# Fitting a minibinder to an acidic helical surface

The surface this binder covers is largely helical and rich in aspartate and glutamate, with methionines offering greasy footholds among the charges. It belongs to an Immunity protein 30 domain-containing protein from Paenibacillus.

Target sequence: MKTDKEMLISVIYNDTSRDDEIDDAVMDLSKFDDDEVIQILMKVANNASFDHMIRASAGESLADIWLRRSIINYTQLGTLTEIALKEALAMIKSNRTDWYTTFSELFPMKVKEEPILR

The starting minibinder, 94 residues long: NVVFPETDDPDELLEAIKELLEERAESSEEKAEIAEDIAEAKEEAAEAVESGDPLEIRKAARGVIRILKNHGIPPEDFPGLSKLLKPILKKLAQ

The predicted pose of the binder on its target:
Amino acid sequence: MKTDKEMLISVIYNDTSRDDEIDDAVMDLSKFDDDEVIQILMKVANNASFDHMIRASAGESLADIWLRRSIINYTQLGTLTEIALKEALAMIKSNRTDWYTTFSELFPMKVKEEPILR
Amino acid sequence: NVVFPETDDPDELLEAIKELLEERAESSEEKAEIAEDIAEAKEEAAEAVESGDPLEIRKAARGVIRILKNHGIPPEDFPGLSKLLKPILKKLAQ
């Protein structure tokens, strides 16, 4: 019998899942906080085979987990790219400006992308 | 490229999105689809607000972005919109 976590993971990697189903599963994974979930979210976030909306949801889910735990992994955040990084940074900037400031010092080139949205 | 009103009201924001999409639509059938999709998004936003669940609020905001994508506006143009809509829905759920 599969757990809720195992069922969500199976949806993400099932070849027949629709993009909206995968997106919902990626968002639902934010309820968990173990290393396996974090690694799956990191892989989805940086995998160009996934739709941009799904990658954005993965970045947001990672930030949700870090914010809920009050523990951030700056190296993992620094490996995010494109839309996933943008979503994670937006959440971190809005909720923990101290984390955003520290990240900006560690990875200054990653932060420059934000002004383009204005 | 896209300009949205400054508002606390999710219905007002969703009406602005409807007008944007209808302006780009090339047929009355497409306009009818847009109107139906936006009406559904308003209902989902209301249900998410009533629930008070941050995850449901997040899903409602993502549904709006999915509507924009389905009607030809690429997701890279919308990170700001998700950022805008989600706090409005959270504020109303309080």

Nothing here is measured: all structures and outcomes are computed predictions.

At the start, the binder's third helix lies across target Met27 and Met53, with arginines and lysines reaching for nearby acids. The following loop and fourth helix add contacts. Each mutant is made from, and compared with, the baseline, meaning the best design so far.

## 1. R58H, I65L, R66V

On a budget that covers only improved binders, does R58H with I65L and R66V qualify?

Result: It doesn't; predicted binding goes down. Binder Arg58 pairs with target Glu60 and hydrogen-bonds to target Ser57 and Ser61. The mutant docks differently, putting its His58 by target Asp20 and Asp51. Its Leu65 still meets target Met53, but Val66 cannot keep the salt bridge to target Asp23. Losing positive charge probably hurts on this acidic face.

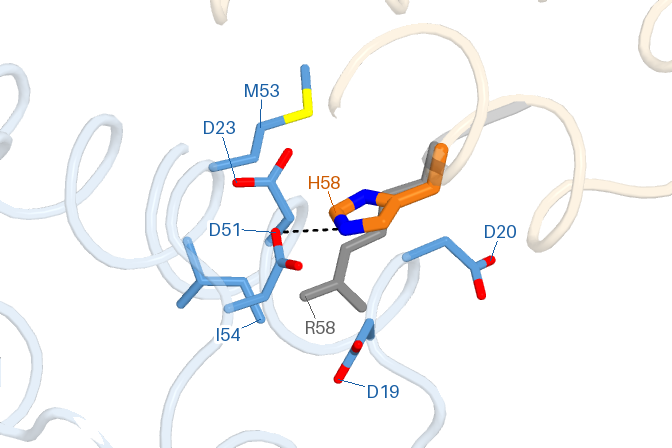
R58H near target Asp20, Asp23, Asp51 and Met53, with the old binder laid onto the new pose (old side chain gray, new orange, target residues blue). In every panel, a dashed line is a polar contact in that particular model; only those that persist from model to model count as bonds in the text.

## 2. R58S, R62Q, P79N

Is there any binding penalty from R58S, R62Q and P79N?

Result: Yes, a large predicted penalty. In the baseline, binder Arg58 and Arg62 both engage target Met27 and Ser57, while binder Pro79 rests on target Ile83. The mutant has no reliable placement, and the blame cannot be divided among its substitutions.

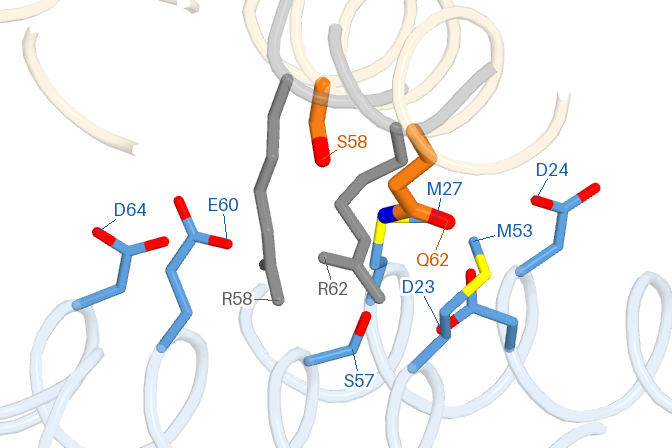
R58S and R62Q laid onto the baseline pose, near target Met27, Ser57 and Glu60.

## 3. L55R

Which binds more tightly, the L55R mutant or the baseline?

Result: The baseline, by a wide predicted margin. Binder Leu55 nestles against target Met27, Asp28 and Lys31. With arginine there, no convincing complex emerges, perhaps because a charged group suits the methionine poorly and repels the lysine.

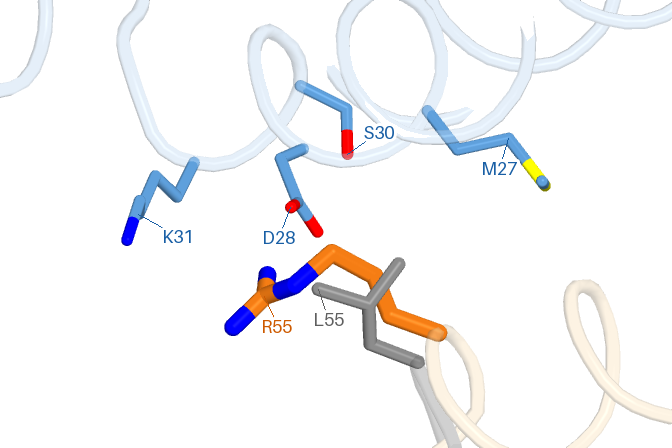
L55R beside target Met27, Asp28 and Lys31.

## 4. L55E, R58L

How do L55E and R58L affect affinity?

Result: Predicted affinity falls sharply. The docking becomes uncertain, but the old contacts suggest why: binder Glu55 would put negative charge near target Asp28, and binder Leu58 cannot pair with target Glu60.

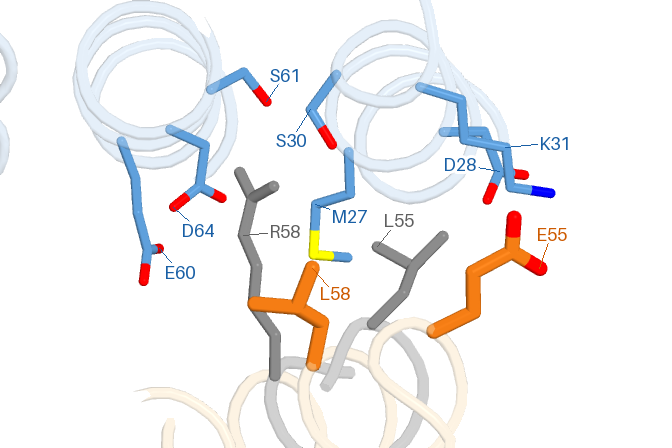
L55E and R58L laid onto the baseline pose, near target Met27, Asp28 and Glu60.

## 5. F4L, R62V, K83A

If only tighter binders make the cut, does F4L with R62V and K83A qualify?

Result: It qualifies; predicted binding goes up, and this becomes the baseline. Binder Val62 stays against target Met27 but gives up the hydrogen bond to target Ser57. Binder positions 4 and 83 make no consistent contact before or after, while binder Glu76 gains a hydrogen bond to target His52. These contacts don't reveal which substitution helps.

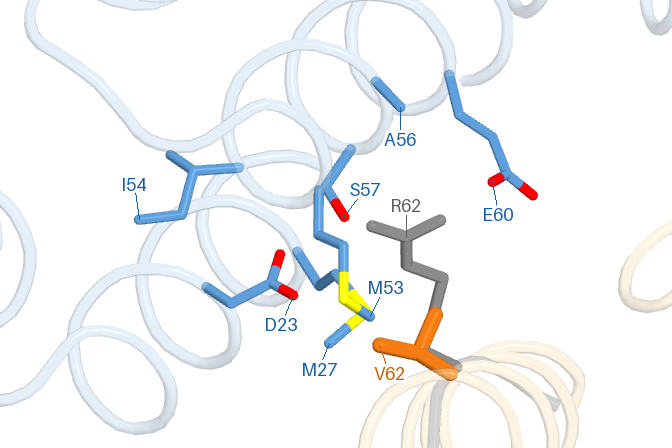
R62V near target Met27, Met53 and Ser57.

## 6. R66Y

Does R66Y carry a binding penalty?

Result: Yes, a penalty is predicted. Binder Tyr66 still lies against target Asp20 and Met53, but replaces arginine's salt bridge to target Asp23 with a hydrogen bond. The binder shifts, bringing its Glu56 near the like-charged target Asp28 and costing its Arg58 the bond to target Ser57.

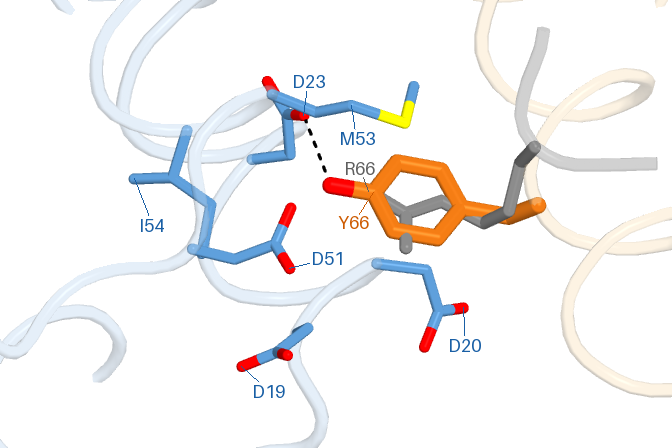
R66Y beside target Asp19, Asp20, Asp23 and Met53.

## 7. R58L

Between R58L and the baseline, which holds the target more tightly?

Result: The baseline is predicted to, by far. Binder Arg58 now bridges to target Glu60 and Asp64 as well as hydrogen-bonding to the nearby serines. Leucine can do neither, which probably explains why this substitution alone leaves no dependable pose.

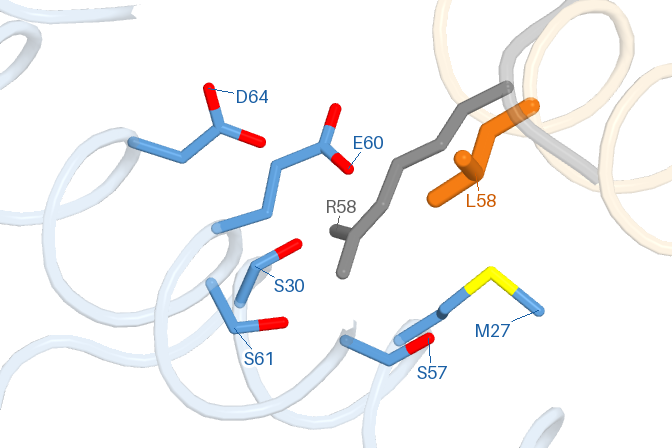
R58L laid onto the baseline pose, near target Ser57, Glu60, Ser61 and Asp64.

## 8. I65Y, R66N

What do I65Y and R66N do to affinity?

Result: Computed affinity drops steeply. In the baseline, binder Ile65 touches target Met53 and binder Arg66 pairs with target Asp23. The mutant cannot be placed with confidence; tyrosine's bulk, asparagine's lack of charge or both could be responsible.

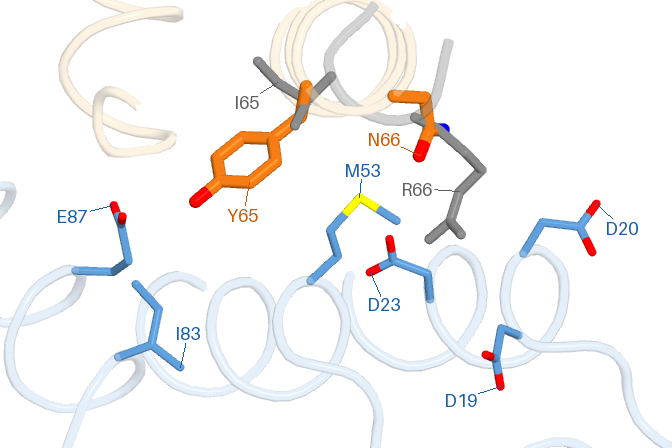
I65Y and R66N near target Asp20, Asp23 and Met53.

## 9. R58K, P75A, S82A

Does R58K with P75A and S82A earn a place in an improvements-only budget?

Result: It doesn't; modelled binding goes down. Binder Lys58 keeps the salt bridge to target Glu60 but misses target Asp64, Ser57 and Ser61, suggesting that charge alone cannot replace arginine's forked, hydrogen-bonding tip. Binder Ala75 also loses proline's contact with target Met53 and the pose shifts, so lysine may not be solely responsible. Binder position 82 stays out of steady contact.

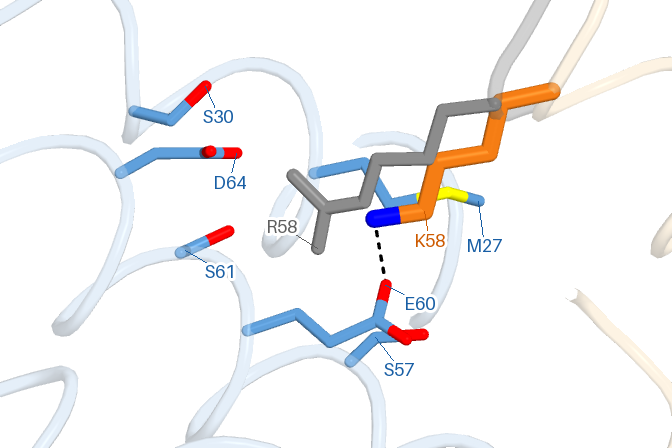
R58K near target Met27, Glu60 and Asp64.

## 10. K86D

Any binding penalty from K86D?

Result: Yes, a heavy one in the prediction. Binder Lys86 forms a salt bridge with target Glu60, which aspartate would be expected to repel. Binder Asp86 hydrogen-bonds to target Ser94 instead, and binder Arg58 lets go of target Asp64. New contacts from binder Leu81 do not compensate.

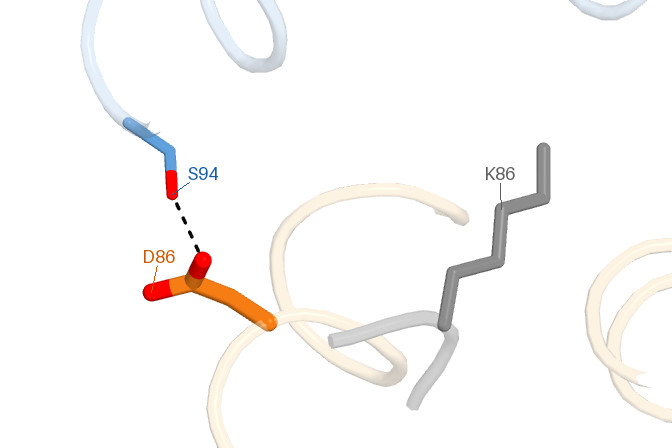
K86D beside target Ser94, with the old binder laid onto the new pose.

## 11. E76Y

Which is the tighter binder, E76Y or the baseline?

Result: The baseline, by a large computed margin. Binder Glu76 hydrogen-bonds to target His52, whereas tyrosine finds no lasting partner. Binder Arg58 also loses its bond to the backbone of target Ser57, so the loop contact may help seat the helix.

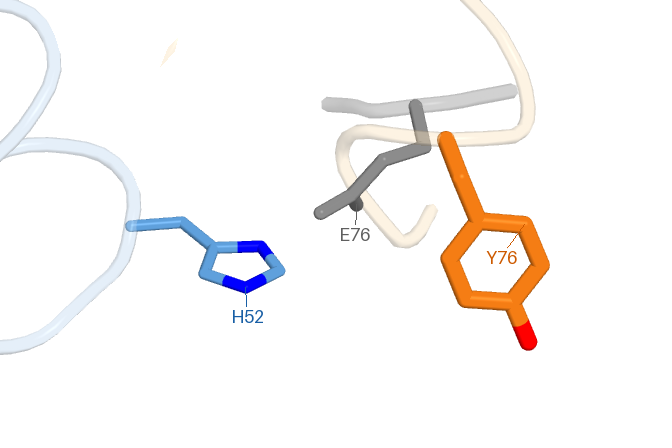
E76Y beside target His52.

## 12. V62R

How does affinity respond to V62R?

Result: Predicted affinity increases greatly, making this the baseline. Valine touches only target Met27. The restored arginine keeps that contact, pairs with target Asp23, and hydrogen-bonds to target Ser57 and the backbone of target Met53. Its long hydrocarbon stem and charged tip seem well matched to this mixed patch. Further along, binder Gly80 and Ser82 gain hydrogen bonds to target Glu87 and Glu60, respectively. Mutant 5 therefore probably improves despite R62V.

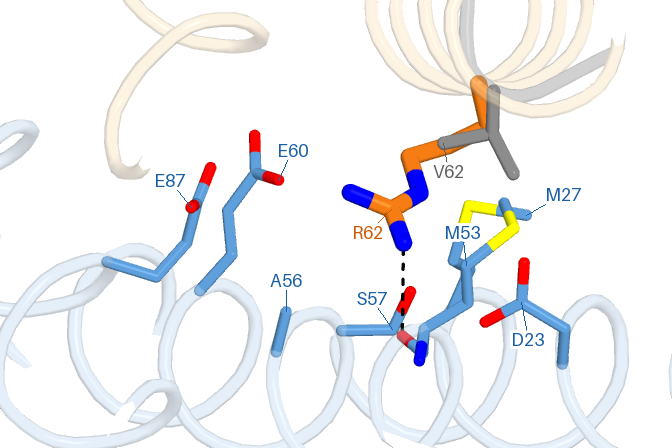
V62R among target Asp23, Met27, Met53 and Ser57.

## 13. V2I, I65A

With room only for improvements, does V2I with I65A qualify?

Result: It does; predicted binding goes up, and both substitutions join the baseline. Binder position 2 only grazes target Leu117 either way. Binder Ala65 largely withdraws from target Met53, while binder Arg62 and Phe78 settle against it, and binder Pro79 gains a backbone hydrogen bond with target Leu117. Alanine may be making room for its neighbours, though neither substitution is tested alone.

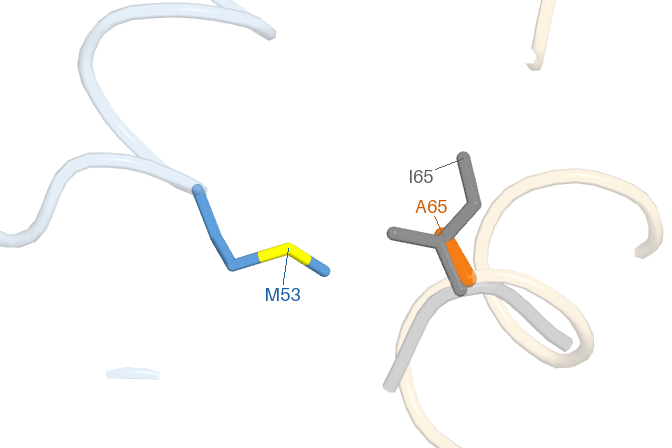
I65A beside target Met53.

## 14. A83W

Does A83W cost any binding?

Result: Yes, the predicted cost is large. Binder Ala83 now sits against target Ala90 and Met91. Tryptophan keeps those contacts and adds a hydrogen bond to target Glu87, but the binder loses Arg62's bridge to target Asp23, Phe78's contact with target Met53 and Pro79's bond to target Leu117. The big ring plausibly disturbs the surrounding fit.

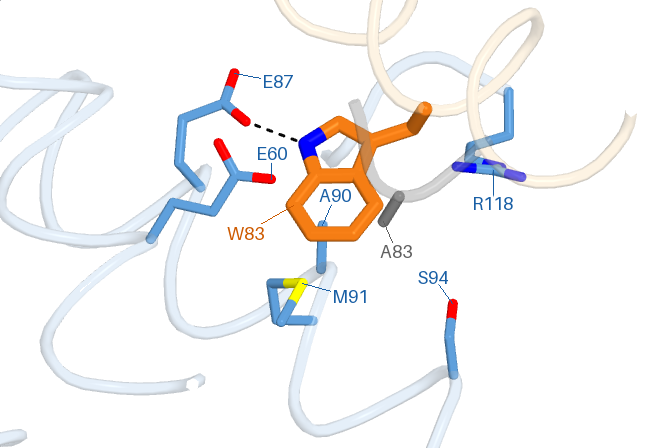
A83W near target Glu87, Ala90 and Met91.

## 15. P79R

Does P79R or the baseline bind more tightly?

Result: The baseline is predicted to bind far more tightly. Binder Pro79 tucks against target Lys86, Ile116 and Leu117. Arginine trades these for target Ile83 and a salt bridge to target Glu87, while binder Glu76 loses its bond to target His52. Proline's rigid ring may be what shapes this loop.

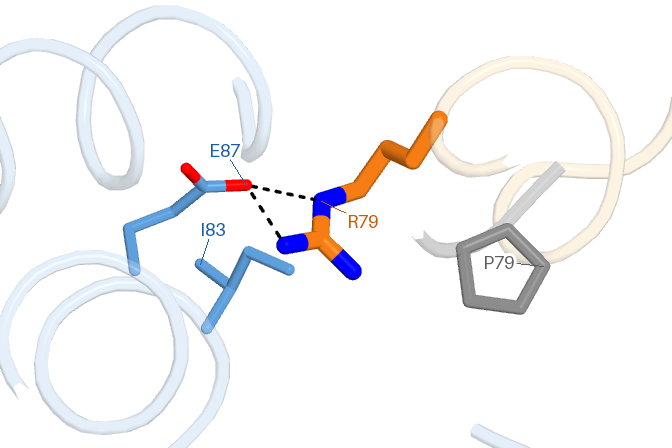
P79R near target Ile83 and Glu87, with the old binder laid onto the new pose.

## 16. N1L, F78R, P79Q

What is the effect of N1L, F78R and P79Q on affinity?

Result: Modelled affinity decreases greatly. Binder Leu1 loses asparagine's contact with target Leu117, and binder Arg78 only brushes target Met53, where phenylalanine packs. Binder Gln79 leaves the target's tail for glancing contacts elsewhere. Polar side chains appear to be poor replacements for the loop's nonpolar rings.

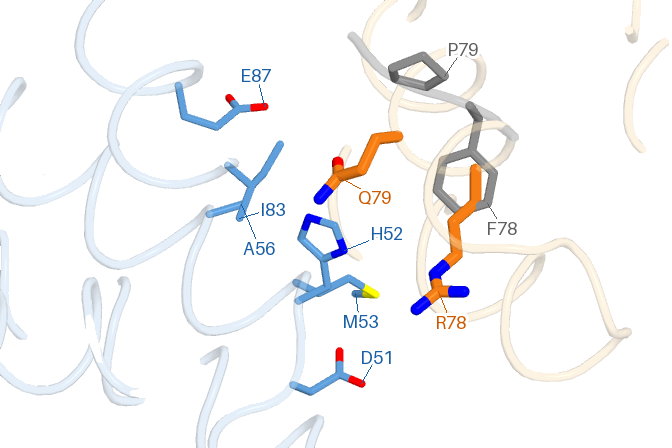
F78R and P79Q near target Asp51, Met53, Ile83 and Glu87, with the old binder laid onto the new pose.

## 17. I2V, R58L, P75D

Would I2V with R58L and P75D fit a budget reserved for tighter binders?

Result: It wouldn't; predicted binding falls a long way, and no trustworthy pose remains. Binder Ile2 hardly reaches the target, whereas binder Pro75 lies on target His52 and Met53. R58L removes the bridges to target Glu60 and Asp64 and, judging by mutant 7, could explain the fall by itself.

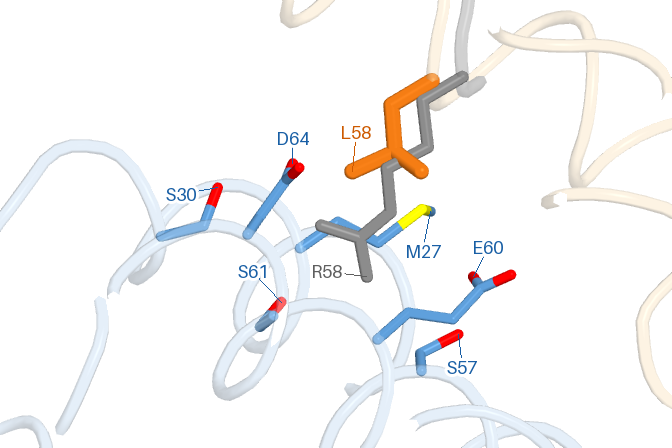
R58L near target Met27, Glu60 and Asp64.

## What this target wants from a binder

The best design is mutant 13, which differs from the start by V2I, F4L, I65A and K83A. It is predicted to bind far better, with a confidently modelled interface.

Final sequence: NIVLPETDDPDELLEAIKELLEERAESSEEKAEIAEDIAEAKEEAAEAVESGDPLEIRKAARGVARILKNHGIPPEDFPGLSALLKPILKKLAQ

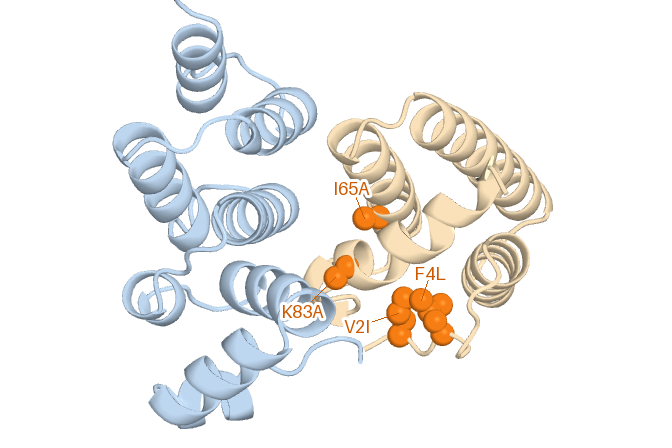
The final complex, with the target pale blue, the binder pale orange and side chains that differ from the start as orange spheres.

The predictions favor arginine at binder positions 58, 62 and 66, facing target Glu60, Asp64 and Asp23, with binder Lys86 also pairing with target Glu60. Beside target Met27, they favor nonpolar leucine at binder position 55.

In the binder's loop, they favor Glu76 for its hydrogen bond and Pro79 for its fit against the target's tail. Binder Pro75 and Phe78 cover target Met53, with a small Ala65 nearby, although the evidence for these comes from combined substitutions. At binder position 83, alanine fares much better than tryptophan.

The changes to avoid in the binder, on these predictions, are removing the central arginines, placing a charge at 55, reversing the charge at 86 and swapping the loop's rings for polar side chains. Even on this acidic surface, an added arginine is disfavored at 55 and 79, where it displaces close packing.